Fitting a nanobody around a target tryptophan

A tryptophan sits on a strand of our target, a PD-(D/E)XK endonuclease-like domain-containing protein from Rhodobacterales. All three binding loops (CDRs) of the starting nanobody gather around it. Every structure and binding effect described here is predicted by computation, not measured.

The target sequence: MQKFSAHFDYETAARARGHRHIAGVDEVGRGPLAGPVTAAAVTRSLPDWTFRPAPLLPREVVALSPSDLGGAKSLPGEPPSPDAAVRARGTALHLLLERLPSLDRADWQGQAAALIPDPVLAADVLAEARAVLDDPTLGFLFAPDTLAEVAVTGLWLGRPVTGSIDRLIVTPDRVLIVDYKSNAVIPPDPASVPEGILRQLGAYAQVLGQIYPDRRIETAVLWTRAPWFMSLPPGIVRGALSRATIPRATIP

The starting nanobody: EVQLVESGGGLVQPGGSLTLSCAASGFTFSNSYMAWYRQAPGKKRELVAGIYKNGYTNYADSVKGRFTISRDNAKNSVYLQMNSLRAEDTAVYYCAAIEQSPDYWEPSKKYWGQGTLVTVSS

In silico complex, binder last:
Amino acid sequence: MQKFSAHFDYETAARARGHRHIAGVDEVGRGPLAGPVTAAAVTRSLPDWTFRPAPLLPREVVALSPSDLGGAKSLPGEPPSPDAAVRARGTALHLLLERLPSLDRADWQGQAAALIPDPVLAADVLAEARAVLDDPTLGFLFAPDTLAEVAVTGLWLGRPVTGSIDRLIVTPDRVLIVDYKSNAVIPPDPASVPEGILRQLGAYAQVLGQIYPDRRIETAVLWTRAPWFMSLPPGIVRGALSRATIPRATIP
Amino acid sequence: EVQLVESGGGLVQPGGSLTLSCAASGFTFSNSYMAWYRQAPGKKRELVAGIYKNGYTNYADSVKGRFTISRDNAKNSVYLQMNSLRAEDTAVYYCAAIEQSPDYWEPSKKYWGQGTLVTVSS
């Protein structure tokens, strides 16, 4: 018997995310586990393939991360490489946006304090998270049937690609991939988005298109500081991905 | 029907100041990104300044410290205060709006005003 409610399967997979490593690598669009982590797609009953290494090489090939495909990640007026404090702030914000939507609003401060040990950071990040979650135009992102922190794996140009999608919405005919960015300098339109961000979304779109070949794959950035939801035209993310160069495979 | 009506352009001497206004109607102003663009003769239209619904702003490097964008949601208006004007600021200035789509599967809609001319010359 393989009956799972779509909502229940999603919540189970999302809650187990932190313990999963997606290394199952088959050619795209085939095999029982080509998209089991996007099983966010609900019908995934077992995440076993998420622990399989890439079977095509005698040694494990280091999987590419969509966030590591090169290109600028920030606009002029921001540091070219974020320091540890900026990275920690971004990680903390992603964690709150993952965890808080399922809680009553009254519990948010307590949960933020429990999840983020530095109380100054917790207060700062919670303020930004509240601005996002309380924005009435963004409610669709956090509806109960949407997916958070979806671990995905696939192939791009023969290399394993693995990563985690911040928010994923799957319908019978469409898939929306949303990445959160807490950049201090926010571009005004998709043409101005830093290349490295476009490559990241392009890679996710490539993987999801392999998992859902009959669905329209859409990508967006949520600029959390505004907050502002920015849909990305498919051509821009495909173009950016096509300009990416593959790092040499290495064994860790 | 969406309308963006700019005003406040004119002739001003170098080092002078000017305030542009844009009155908006026909869309949800309070949920829109508002911006000023400019286009000098023979050049591409470029972003000058933008302001998000929560007051967060961005500026072109060439105008930082000299120009200030602001908005008044009660009056559905956006303003550009231009100080320390230079000859290279001479352009047609356009008000623009990007309205967040209520259907997240649809692209946001972008609207343009007709423009107001700013000439900086002695």

Numbering runs sequentially along each chain, with no antibody scheme. Every residue named below from 135 upward belongs to the target, and the rest belong to the binder. The tryptophan is W228, and the binder's Y33, Y52, I98 and Q100 rest against it. CDR2 also follows the target loop around I186, while CDR3 reaches toward F140 and L176. Each mutant is built on the current lead, the best design so far, and compared with it.

What does Y52N+W105Q do? Y52 lies against I186, A226 and W228 and hydrogen bonds to the P187 backbone, while W105 covers R174, V175, L176 and E218. Predicted binding is much weaker. The mutant cannot be placed reliably on the target. Trading two large rings for amides probably costs packing, though neither swap can be blamed alone.

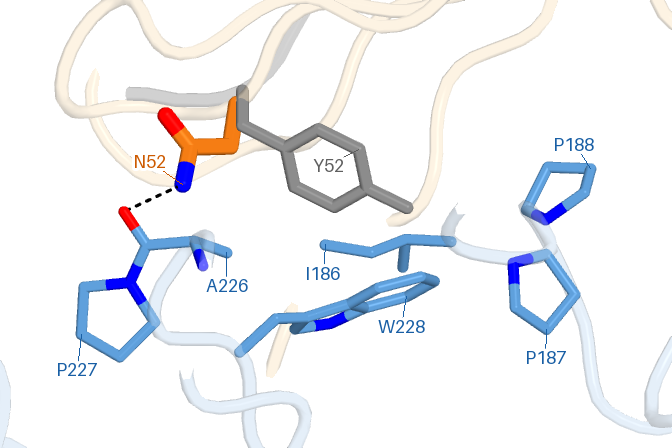
Y52N near target I186, P187, A226 and W228, with the old side chain gray, the new one orange and the target's residues blue. These views use one predicted model apiece and draw its polar contacts as dashes; the description keeps to bonds found in a majority of the models.

How does K53T+Y56F+Y104G fare? K53 forms a salt bridge with D135 and a hydrogen bond with T137. Y56 bonds to the A184 backbone and leans on I186 and R225, and Y104 meets F140, I169 and L176. The combination is predicted to be severely damaging. No dependable structure emerges, but the lost charge and hydroxyl in CDR2 are plausible contributors.

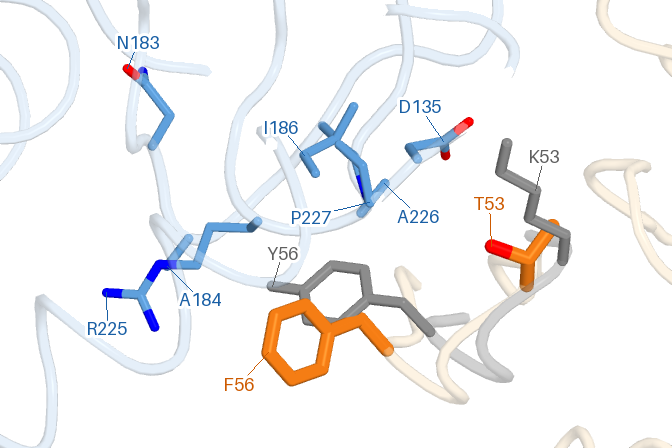
Y56F and K53T beside target D135, A184, I186 and R225.

What about Y52L+Y56K, which replaces both tyrosines that touch I186? Predicted affinity is lower, and the binder's position is uncertain. Leucine stays greasy but is not flat, and lysine could bring a positive charge close to R225. Either might suit this patch less well than a ring.

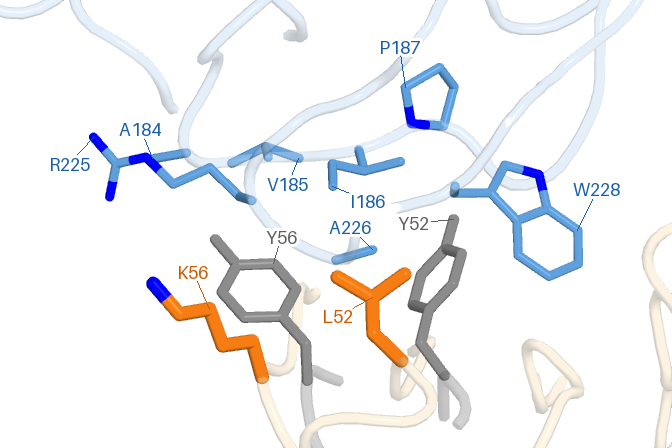
Y52L and Y56K among target A184, I186, R225 and W228.

What happens with N31H+S32R+Y52F? N31 grazes T137 and W228, S32 grazes W228, and Y52 has both its packing and its bond to P187. The modelled interaction gets weaker. With no trustworthy arrangement to inspect, the cause stays open. Bulkier CDR1 residues might crowd W228, and the result says little about Y52F itself.

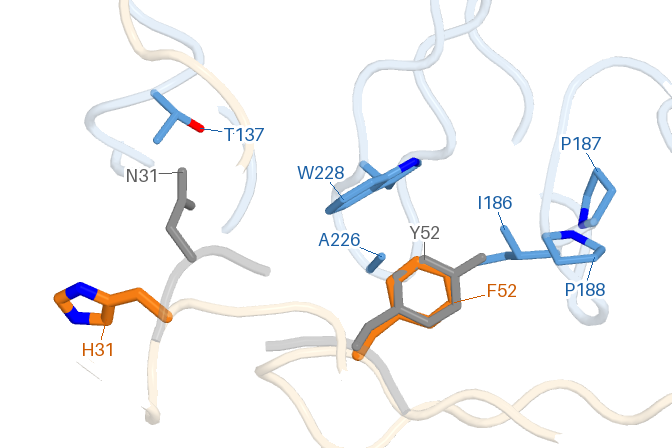
Y52F and N31H with target T137, I186, P187 and W228.

Where does Y52F+Y56G+I98G lead? Y52 and I98 both touch W228, and Y56 lies along I186 and R225. Predicted binding is far weaker, again without a settled placement. The two glycines remove whole side chains and loosen the backbone, which probably leaves the interface poorly filled.

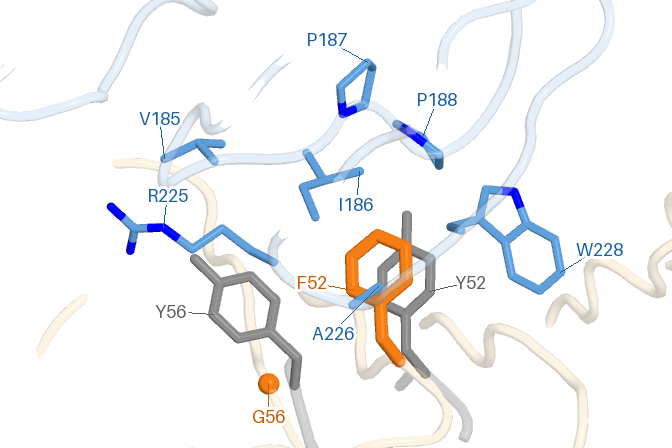
Y52F and Y56G near target I186, R225, A226 and W228.

What does W105F do alone? The binder's tryptophan spans R174, V175, L176 and E218. Predicted affinity is lower, so the starting design remains the current lead. The new contacts cannot be read with confidence, but in this version of CDR3 a smaller ring may cover the patch less fully.

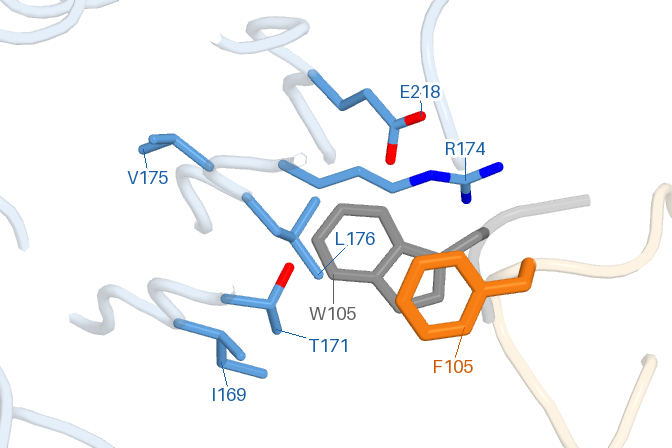
W105F against target R174, V175, L176 and E218.

And I98R, which puts a charge where isoleucine rests on W228? Predicted binding is stronger, and this mutant becomes the current lead. R98 only brushes P188, D189, P190 and W228. Elsewhere, the Y104 backbone gains a hydrogen bond to S231, P107 settles on S231, and W105 reaches I169. Attraction to the acidic D189 and a reseating of CDR3 could both contribute.

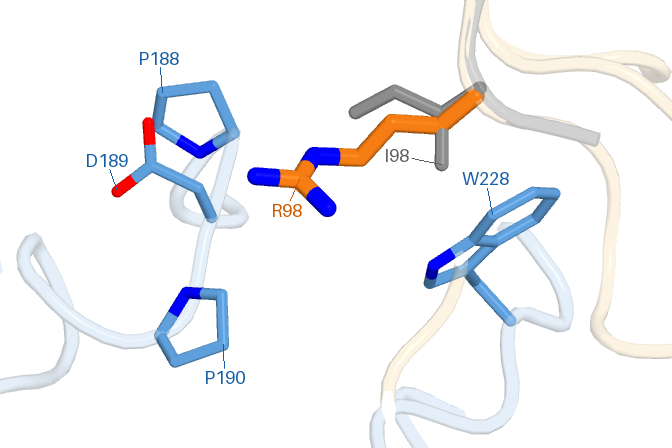
I98R beside target P188, D189, P190 and W228.

How does W105F behave with R98 in place? W105 now touches I169, T171, R174, V175, L176 and E218, and its backbone bonds to R174. The swap is again predicted to be damaging. F105 keeps only the packing with R174, L176 and E218, and P107 leaves S231. With these loop neighbours, the larger ring appears to earn its place through coverage.

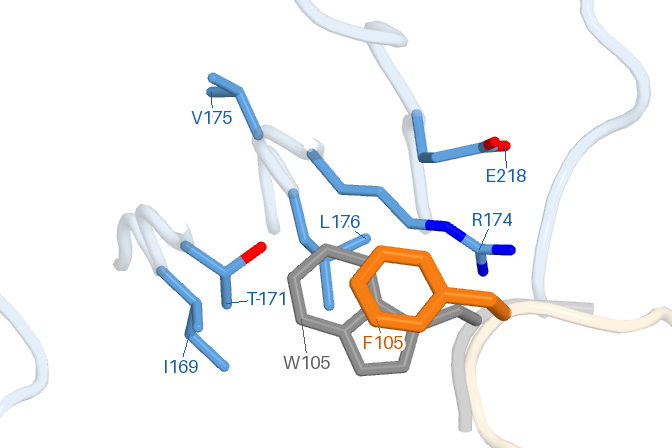
W105F with target I169, T171, R174, L176 and E218.

What if three neighbours change together, as D103P+Y104G+W105F? D103 skims R174, Y104 sits on F140 and F229 with a backbone bond to S231, and W105 holds its broad patch. The modelled interaction gets much stronger, and all three swaps join the current lead. P103 takes over the contact with F140, while G104 and F105 hardly reach E218 and R174. CDR2 shifts too: K53 meets W228, Y56 meets A226 and N58 bonds to the A184 backbone, as N54 lets go of A226.

Contacts alone do not explain so large a gain. Rigid proline beside flexible glycine may favor a different turn, one that no longer needs the tryptophan. A swap that loses twice alone can still belong to a successful combination.

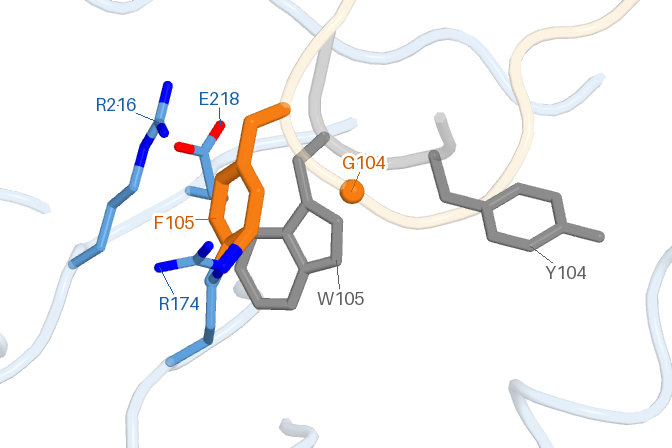
W105F and Y104G near target R174, R216 and E218, with the old binder laid onto the new pose.

What comes of N31D+R98N+S101G? R98 now lies against D189, N31 lightly touches T137 and W228, and S101 skims F229 and S231. Predicted affinity is far lower. N98 rests on W228 instead of D189, G101 has no lasting contact, and the recent CDR2 shifts reverse. Removing a positive charge near D189 is a likely cause, although the other swaps may share the blame.

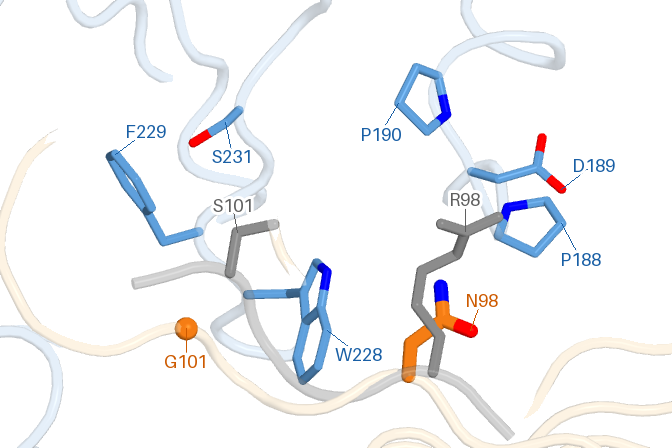
R98N and S101G with target D189, W228, F229 and S231.

How about S32T+Q100M? S32 just reaches W228, whereas Q100 packs against W228 and F229 and hydrogen bonds to T137 and the F229 backbone. Predicted binding is weaker. T32 makes no steady contact. M100 keeps W228 and a backbone bond with F229 but loses T137, and Y52 and Y56 lose their bonds to the target backbone. Methionine has roughly glutamine's reach, so the missing amide may be what matters.

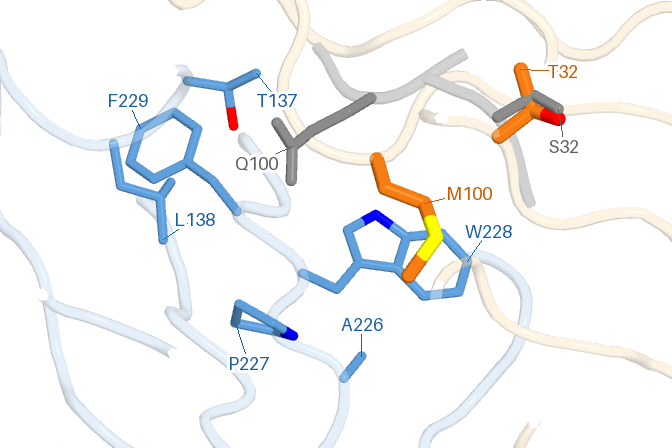
Q100M and S32T around target T137, W228 and F229.

What is the effect of Y33V+P107Q? Y33 touches both P188 and W228, and P107 sits against P233. The pair is predicted to be strongly damaging, despite some new contacts elsewhere. V33 retains W228 but not P188, while Q107 still meets P233. Valine may be too short to span the gap, and losing proline may loosen CDR3.

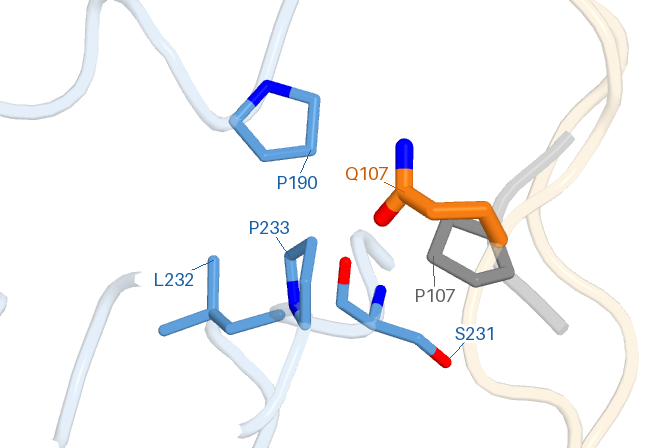
P107Q beside target S231, L232 and P233.

What follows from removing two hydroxyls with Y33F+Y52F? Y33 contacts P188 and W228, and Y52 contacts I186, A226 and W228 while bonding to P187. This is predicted to be advantageous, and both swaps enter the current lead. The rings keep their packing partners, though the P187 bond goes. S101 also gains packing on F229 and S231 and a bond to the S231 backbone. This largely nonpolar patch seems to value the rings above their hydroxyls, which suggests that the earlier Y52F mutants may have suffered from their other swaps.

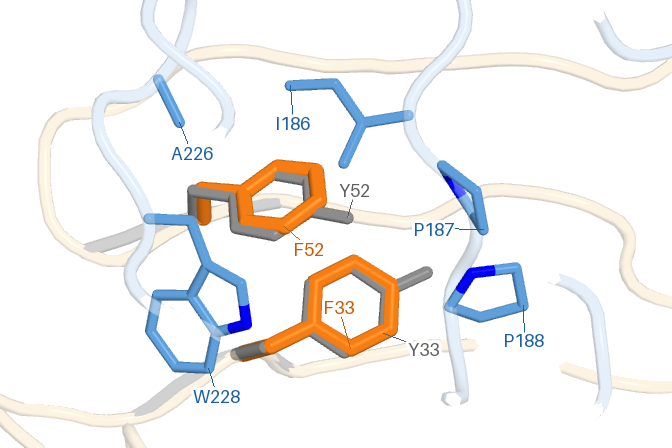
Y52F and Y33F among target I186, P188, A226 and W228.

What does S101W+K110N bring? S101 runs along F229, M230 and S231, hydrogen bonding to that strand's backbone, and K110 forms a salt bridge with D189. The modelled interaction gets weaker. Neither new residue keeps a steady hold on the target, and P107 loses L232. Tryptophan is probably too bulky to lie so close to the strand, and neutral asparagine cannot replace the salt bridge.

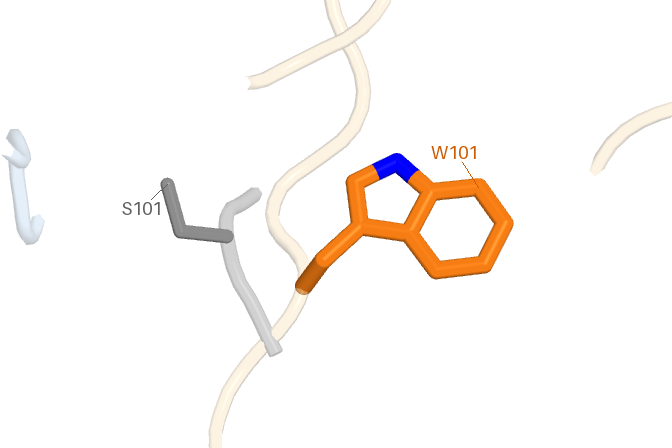
S101W, with the old binder laid onto the new pose and no target residue near enough to draw.

How does K53R+Y56R turn out? K53 pairs with D135 and touches W228, while Y56 bonds to the A184 backbone and packs against A184, I186, R225 and A226. Predicted affinity is lower. R53 keeps its partners and adds bonds to T137 and the P227 backbone. R56 keeps the A184 bond but gives up I186 and A226 and sits close to the like charge of R225. That makes position 56 the likelier culprit, though the swaps are not tested separately.

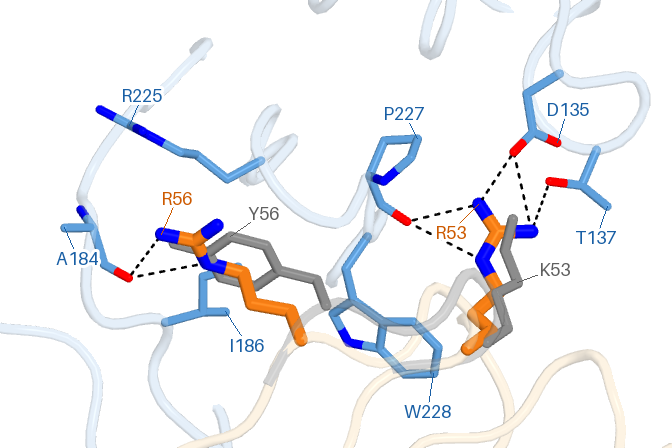
Y56R and K53R with target D135, T137, A184, I186 and R225.

The best design overall is Y33F+Y52F+I98R+D103P+Y104G+W105F. Its predicted binding is much stronger than that of the start, and its interface is modelled with confidence.

Its sequence: EVQLVESGGGLVQPGGSLTLSCAASGFTFSNSFMAWYRQAPGKKRELVAGIFKNGYTNYADSVKGRFTISRDNAKNSVYLQMNSLRAEDTAVYYCAAREQSPPGFEPSKKYWGQGTLVTVSS

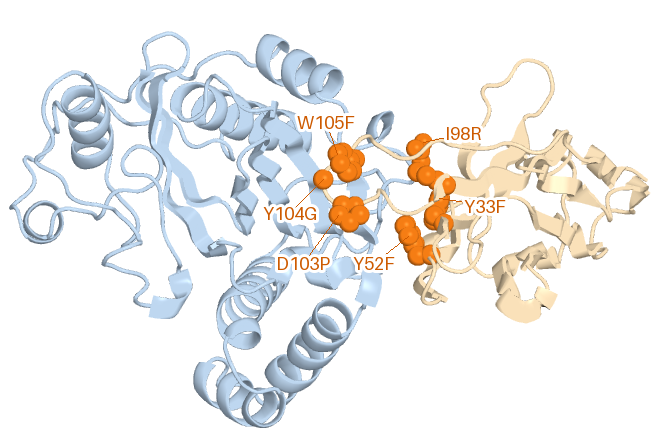
The whole final complex, with the target pale blue, the binder pale orange and side chains that differ from the start as orange spheres.

So what does this target want? The predictions favor aromatic rings at binder positions 33 and 52 to cover W228, P188 and I186, and phenylalanine serves at both. They favor positive side chains facing the target's aspartates: K53 at D135, and R98 and K110, which both form salt bridges with D189 in the final model. Hydrogen bonding residues complete the interface, with Y56 and N58 along the A184 loop, and Q100 and a small S101 along the F229 strand. At positions 103 to 105, proline, glycine and phenylalanine are favored as a set, with P107 retained nearby.

The same predictions argue against replacing the rings at 33, 52 or 56 with nonaromatic residues, putting positive charge beside R225, removing it near D189, or adding bulk at 101, though these lessons come from combined swaps. They also argue against changing W105 to phenylalanine while its neighbours stay as they were.